Q: The target is a head-tail joining protein from Phyllobacteriaceae, and the binder is a nanobody.

Target sequence: MAKSPLDAMKAQIAKGFKGKLRKGMIRRMVPGTGVDDFGDPVGMVPADFSFEGIRESFDASWAASAGIPSTDVGILVLLGSTAVEPKQGDTVQIEGMWHQVRRVLDIDPAGASMRLQAYEVSAP

Starting nanobody: EVQLQASGGGFVQPGGSLRLSCAASGATFRLSIMGWFRQAPGKEREFVSAIVSIGDDSHYYADSVKGRFTISRDNSKNTVYLQMNSLRAEDTATYYCAWDLILSGSSEFRYWGQGTQVTVSS

Co-folded model of the target and the binder:
Amino acid sequence: MAKSPLDAMKAQIAKGFKGKLRKGMIRRMVPGTGVDDFGDPVGMVPADFSFEGIRESFDASWAASAGIPSTDVGILVLLGSTAVEPKQGDTVQIEGMWHQVRRVLDIDPAGASMRLQAYEVSAP
Amino acid sequence: EVQLQASGGGFVQPGGSLRLSCAASGATFRLSIMGWFRQAPGKEREFVSAIVSIGDDSHYYADSVKGRFTISRDNSKNTVYLQMNSLRAEDTATYYCAWDLILSGSSEFRYWGQGTQVTVSS
């Protein structure tokens, strides 16, 4: 297998990119272990999964053409850094702020990363 | 979906200049790679230049074009430019622009524009 000059460039970029990754948390609400007087499950509890990624603003002209609200940001998730694939309904903490995932914008076909559209919320 | 439109090719004498444009739609430039590649008849496609937007822009060039070509972008127009100066006969090729996300697991760019022809002839 011959590596192209592009492969070398992409590897170099990935090394520089590591210095910009931030640690964060994906929170998904799951059924708790408590039960009511009838033995039925009660309550939802958070399940937290660490990840590495980057929170970013969207380019304004692109966001406007794509119909993305000005309150929304992008969150790039490095999939090898976390035990779960985030999805709509999860909340995500990164850079000290919690965000509600509005939708998944893109998933790398090779499975290395994904990009979320999200907006800031109070801590859940 | 990312769509790329390359333009600005043409016929030029050696030593001349051309500026190529790659207009993008559906593409966000942050956390991405935009690149220029070229292919002459009978030869493999080769890397020319790339611009990478991780916070600040970083610029990359093939050795054969360093000092003669400059890549830049204008986010307000979703457009990447390749300024080609001191053109030589060996720069004759079809030039393609391409886009990919940073941290793509693939060795190939995901989206490609159609080519624009650059011909350098005395």
């Amino acid at each position: 297998m011959a590596k192209s000059p592009l492969d070398a460039m992409k590897a170099q970029i990935a090394k520089g990119f590591k210095g910009k990754l931030r640690k964060g948390m994906i929170r998904r609400m799951v059924p708790g272990t408590g039960v009511d007087d009838f033995g039925d499950p009660v309550g939802m509890v958070p399940a937290d999964f660490s990840f590495e990624g980057i929170r970013e603003s969207f380019d304004a002209s692109w966001a406007a053409s794509a119909g993305i609200p000005s309150t929304d940001v992008g969150i790039l998730v490095l999939l090898g850094s976390t035990a779960v694939e985030p999805k709509q309904g999860d909340t995500v903490q990164i850079e000290g702020m919690w965000h509600q995932v509005r939708r998944v914008l893109d998933i790398d076909p090779a499975g290395a990363s994904m990009r979320l559209q999200a907006y800031e919320v109070s801590a859940p | 979906e990312v769509q790329l439109q390359a333009s600005g090719g043409g016929f030029v004498q050696p030593g001349g200049s051309l500026r190529l444009s790659c207009a993008a739609s559906g593409a966000t430039f942050r956390l991405s790679i935009m690149g220029w590649f070229r292919q002459a008849p009978g030869k493999e496609r080769e890397f020319v230049s790339a611009i990478v937007s991780i916070g600040d822009d970083s610029h990359y060039y093939a050795d054969s074009v360093k000092g003669r070509f400059t890549i830049s972008r204008d986010n307000s127009k979703n457009t990447v430019y390749l300024q080609m100066n001191s053109l030589r006969a060996e720069d004759t090729a079809t030039y393609y622009c391409a886009w990919d996300l940073i941290l793509s697991g693939s060795s190939e760019f995901r989206y490609w524009g159609q080519g624009t022809q650059v011909t350098v002839s005395s």

How does this design sit on the target?

A: The structures and binding effects described here are all computed, and none has been measured. Numbering runs sequentially along each chain, with no antibody scheme.

CDR1 lies against target E56, D59 and W62. CDR2 and the framework residues F37, F47 and Y60 cover a hydrophobic helical surface formed by target L6, M9, I13 and F17. In CDR3, D100 forms a salt bridge with target K10, and R110 forms one with target D106.

Q: What does the replacement S106G do in CDR3?

A: Predicted binding is essentially unchanged, so serine stays. Its backbone hydrogen-bonds to target K10. Glycine only grazes that residue, but binder S104 and G105 pick up hydrogen bonds to it, which may compensate.

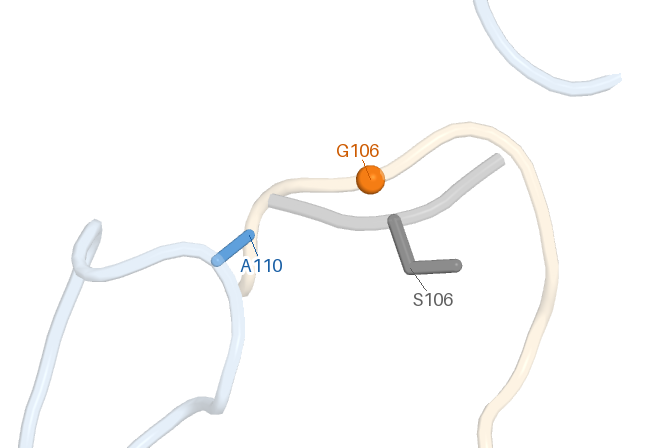
S106G near target A110, with the old side chain in gray, the new one in orange and the target in blue. In every panel, a dashed line is a polar contact in that particular model; the text counts only contacts that most of the models share.

Q: What about F29Y in CDR1 together with I102L in CDR3?

A: This mutant ranks better and becomes the best design so far. Binder F29 had a backbone hydrogen bond to target D59, whereas tyrosine both hydrogen-bonds to it and rests against it. Leucine at 102 keeps the contact with target F17 and also reaches L76, perhaps fitting that hydrophobic patch more fully. Binder L31 gains a backbone hydrogen bond to target R115, while binder T28 loses its bond to target D59. Neither replacement can be credited alone.

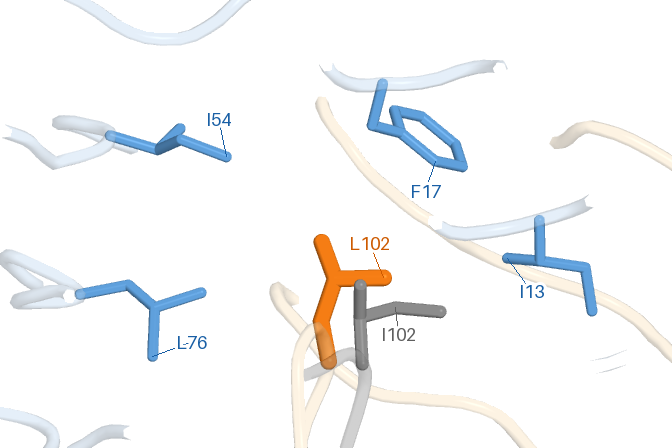
I102L among target I13, F17, I54 and L76.

Q: With those carried forward, how does L101W in CDR3 fare?

A: It ranks about level with the best design so far and is not kept. Leucine lies against target D108 and R115. Tryptophan contacts target D106 and R115 and hydrogen-bonds to D106. However, binder R30 and L31 lose their backbone bonds to target R115, so gains and losses may cancel.

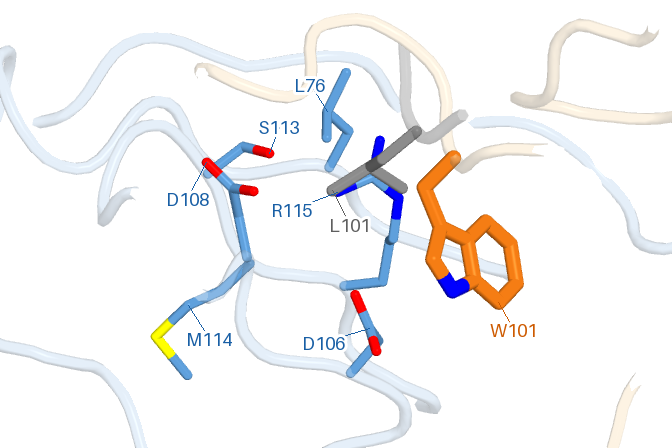
L101W beside target D106, D108 and R115.

Q: And G55P in CDR2 with G105A in CDR3?

A: The predicted effect is neutral, and both glycines stay. Proline trades a backbone hydrogen bond to target E56 for contact with target F17. Alanine preserves the backbone bond to target D108, suggesting there is room for a methyl group.

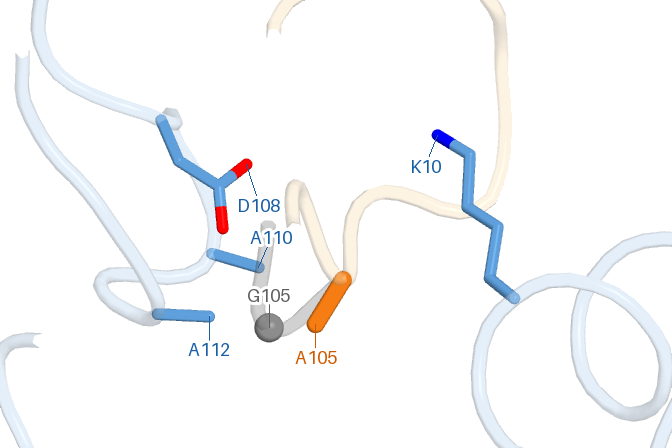
G105A with target K10, D108, A110 and A112.

Q: What happens with S32T in CDR1 and R110K in CDR3?

A: They are predicted to diminish binding sharply and are dropped. Binder S32 only brushes target R115, but R110 pairs with target D106, hydrogen-bonds to the I107 backbone and leans on P109. The mutant cannot be placed reliably on the target. Lysine keeps the charge but may lack arginine's spread of hydrogen bonds, although S32T could also be responsible.

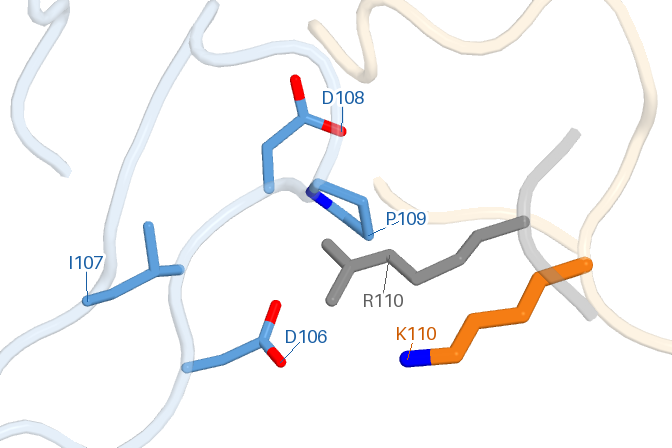
R110K beside target D106, I107, D108 and P109.

Q: What about R110Y alone?

A: It ranks far worse, so arginine remains. No dependable bound arrangement emerges. Tyrosine cannot form the salt bridge to target D106, a plausible cost beside this acidic stretch.

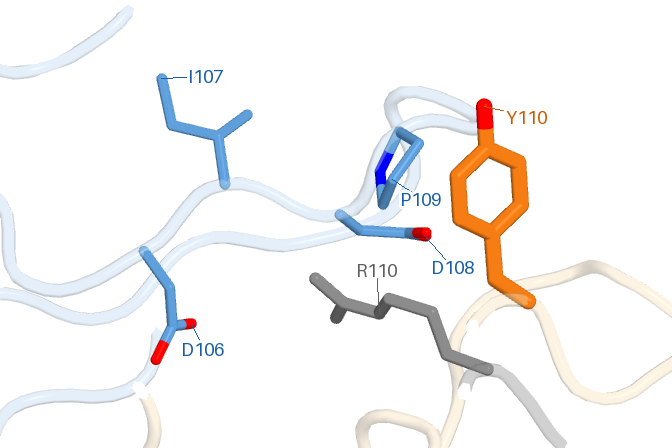
R110Y with target residues D106 through P109.

Q: How does L101T compare with the best design so far?

A: It is expected to hurt greatly and is set aside. Its position on the target is too uncertain to describe. Since leucine and tryptophan rank alike, small, polar threonine may offer too little surface against target R115.

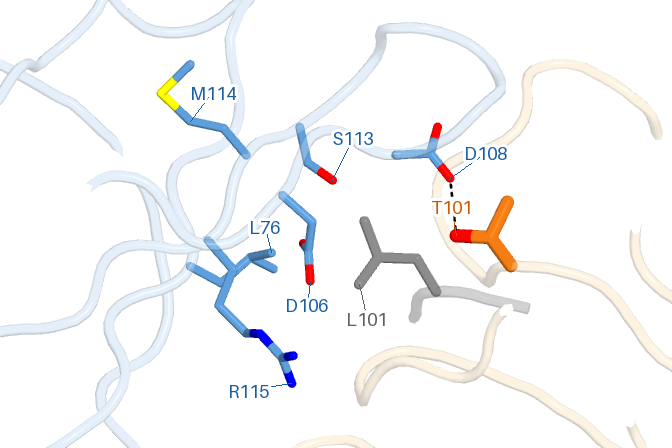
L101T near target D106, D108 and R115.

Q: What do Y29A in CDR1 and F109I in CDR3 do together?

A: Their predicted effect is strongly negative, and neither is kept. Binder Y29 meets target D59, while F109 covers target L6 and K10. Removing both aromatic rings probably weakens packing, but without a trustworthy structure or separate mutants, the cause stays open.

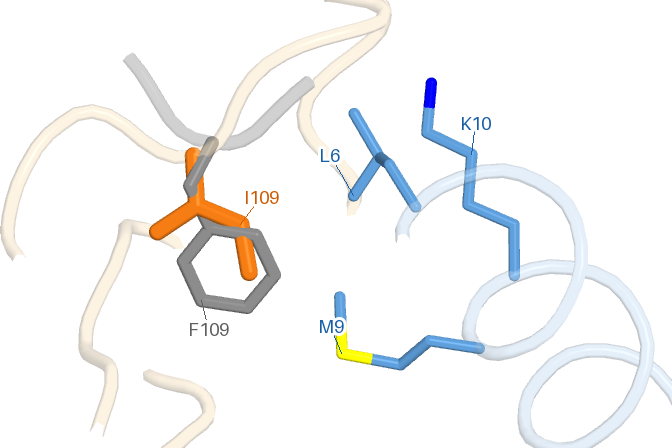
F109I against target L6, M9 and K10.

Q: And L31I in CDR1 with S104Y in CDR3?

A: This mutant is predicted to bind much worse and is discarded. Binder L31 sits against target I54 and E56, and S104 hydrogen-bonds to target D108. The new contacts cannot be modelled with confidence. Branching nearer the backbone at 31 or a bulky ring at 104 could each disturb the fit.

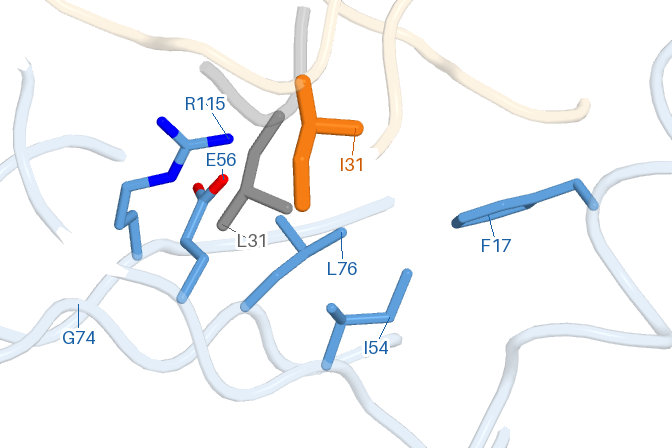
L31I among target I54, E56, L76 and R115.

Q: What does S53R do in CDR2?

A: It is predicted to boost binding substantially, giving a new best design so far. Serine had no consistent target contact, whereas arginine forms a salt bridge with target D59, probably because it supplies both reach and opposite charge. CDR1 also adjusts: T28 regains its hydrogen bond to target D59, and A27 and Y29 settle against target W62 in place of T28.

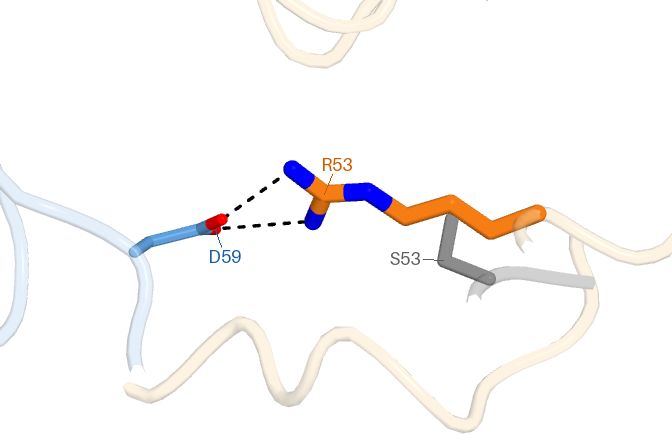
S53R beside target D59.

Q: With R53 in place, how do Y29T and D100E fare?

A: The pair ranks far worse and is not carried forward. Binder Y29 now lies against target W62, L105 and R115. Threonine keeps only R115 of these, though it adds a hydrogen bond to target E56. In CDR3, D100 paired with target K10, but the longer glutamate sits near the like charge of target D108. Lost packing, repulsion or both may be responsible.

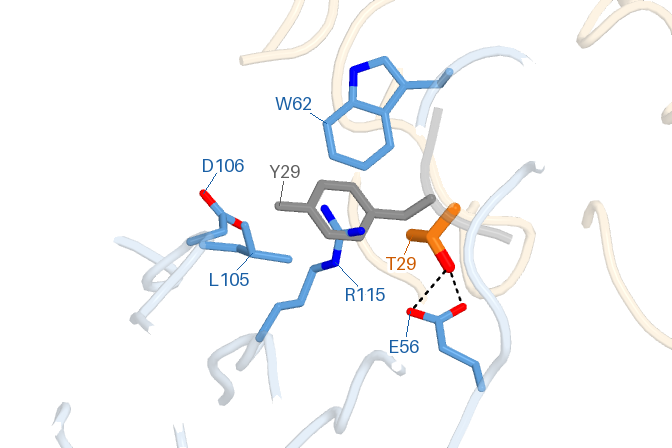
Y29T with target E56, W62, L105 and R115.

Q: What about R110I?

A: Predicted binding is much worse, so it is dropped. Arginine in this design bridges to both target D106 and D108 and rests on P109. Isoleucine merely skims P109, and losing the charge pairing is the likely cost. Binder S107 also loses its hold on target D7.

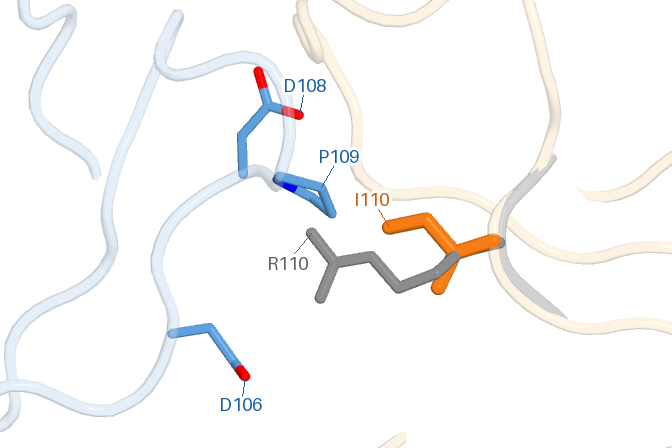
R110I near target D106, D108 and P109.

Q: And I33Y in CDR1?

A: It is expected to hurt considerably, and isoleucine stays. Isoleucine touches target M9, while tyrosine reaches K10 and I13 as well. Yet binder R30 loses its salt bridge to target D59, and L31 loses its backbone bond to target E56 and its contact with L76. The larger ring may gain local contact by displacing the rest of the loop.

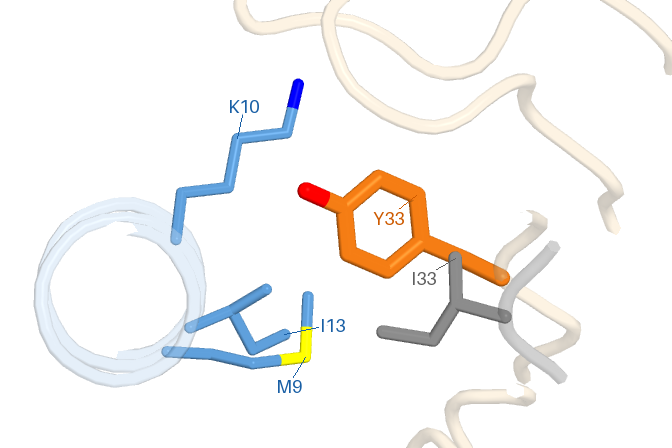
I33Y against target M9, K10 and I13.

Q: How does A27G in CDR1 turn out?

A: The predicted effect is strongly negative, so alanine is retained. Alanine nestles against target W62, which glycine hardly reaches. Binder T28, R30 and N78 also lose polar contacts with target D59, suggesting that a more flexible backbone unsettles this region.

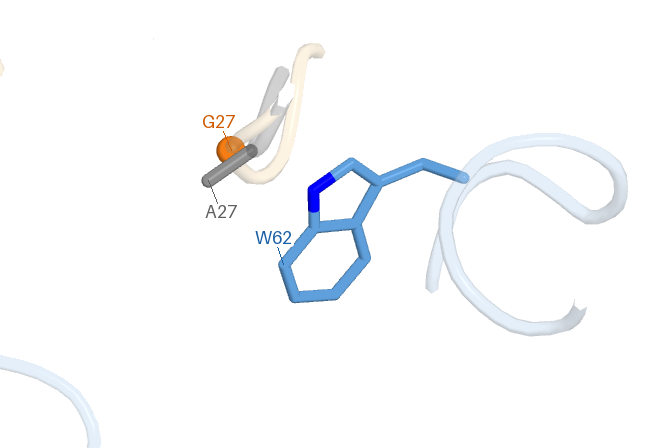
A27G beside target W62.

Q: What about G26A in CDR1 with D100L in CDR3?

A: Together they are predicted to diminish binding greatly and are rejected. Binder G26 just grazed target W62, and alanine finds no lasting contact. Leucine at 100 gives up the salt bridge with target K10 and lies on target L6. The nanobody shifts, and CDR1 loses contacts with target W62 and D59. The missing charge is a plausible cause, though it is not isolated.

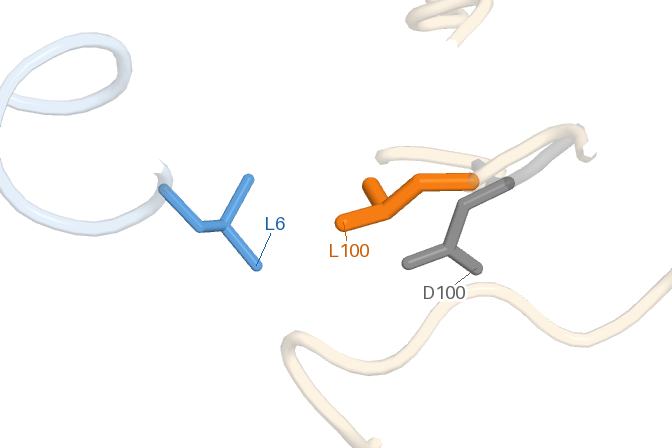
D100L near target L6, with the old binder laid onto the new pose.

Q: And S107T with R110L, both in CDR3?

A: This mutant ranks far worse and is not kept. Threonine touches target L6 and D7 but lacks serine's hydrogen bond to D7. Leucine rests against target D106 and P109 without arginine's salt bridges. Both exchange polar bonds for packing, which seems a poor trade beside these acidic residues.

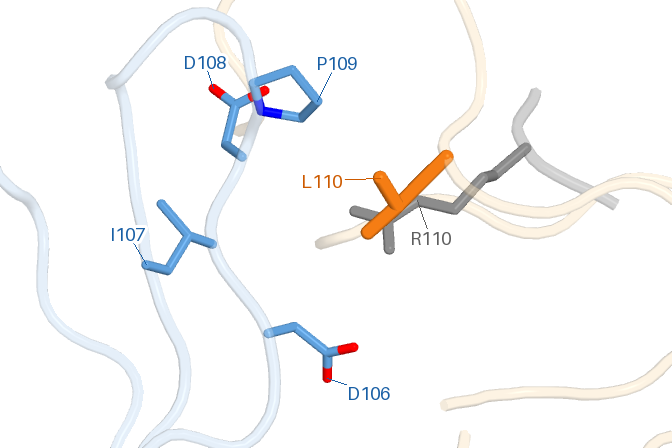
R110L with target D106, I107, D108 and P109.

Q: Which design is best overall?

A: The one carrying F29Y, S53R and I102L. It is predicted to bind far better than the start, with moderate confidence in the modelled interface.

Final sequence: EVQLQASGGGFVQPGGSLRLSCAASGATYRLSIMGWFRQAPGKEREFVSAIVRIGDDSHYYADSVKGRFTISRDNSKNTVYLQMNSLRAEDTATYYCAWDLLLSGSSEFRYWGQGTQVTVSS

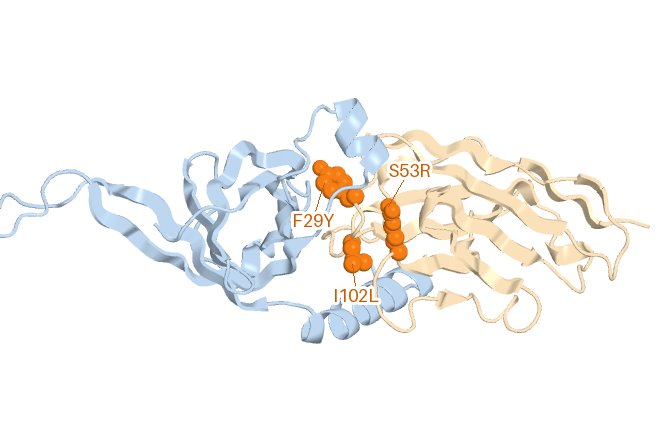
The final complex, with the target in pale blue, the binder in pale orange and the side chains from F29Y, S53R and I102L as orange spheres.

Q: What does this target want from a binder?

A: The predictions favor hydrophobic cover combined with well-placed charges. Binder F37, F47, V52, Y60 and F109 cover the helical surface from target L6 to F17, while L31, L102 and L103 reach target L76. Arginine suits binder position 53, facing target D59, and position 110, facing target D106 and D108. Aspartate at 100 pairs with target K10, though it is only ever replaced alongside another residue.

They also favor alanine at binder 27 and probably an aromatic ring at 29, both against target W62, plus a sizeable hydrophobic side chain at 101 against target R115. They disfavor uncharged replacements for R110, threonine at 101, glycine at 27 and tyrosine at 33. Extra local contact appears to be no bargain when it costs CDR1 its bonds to target E56 and D59.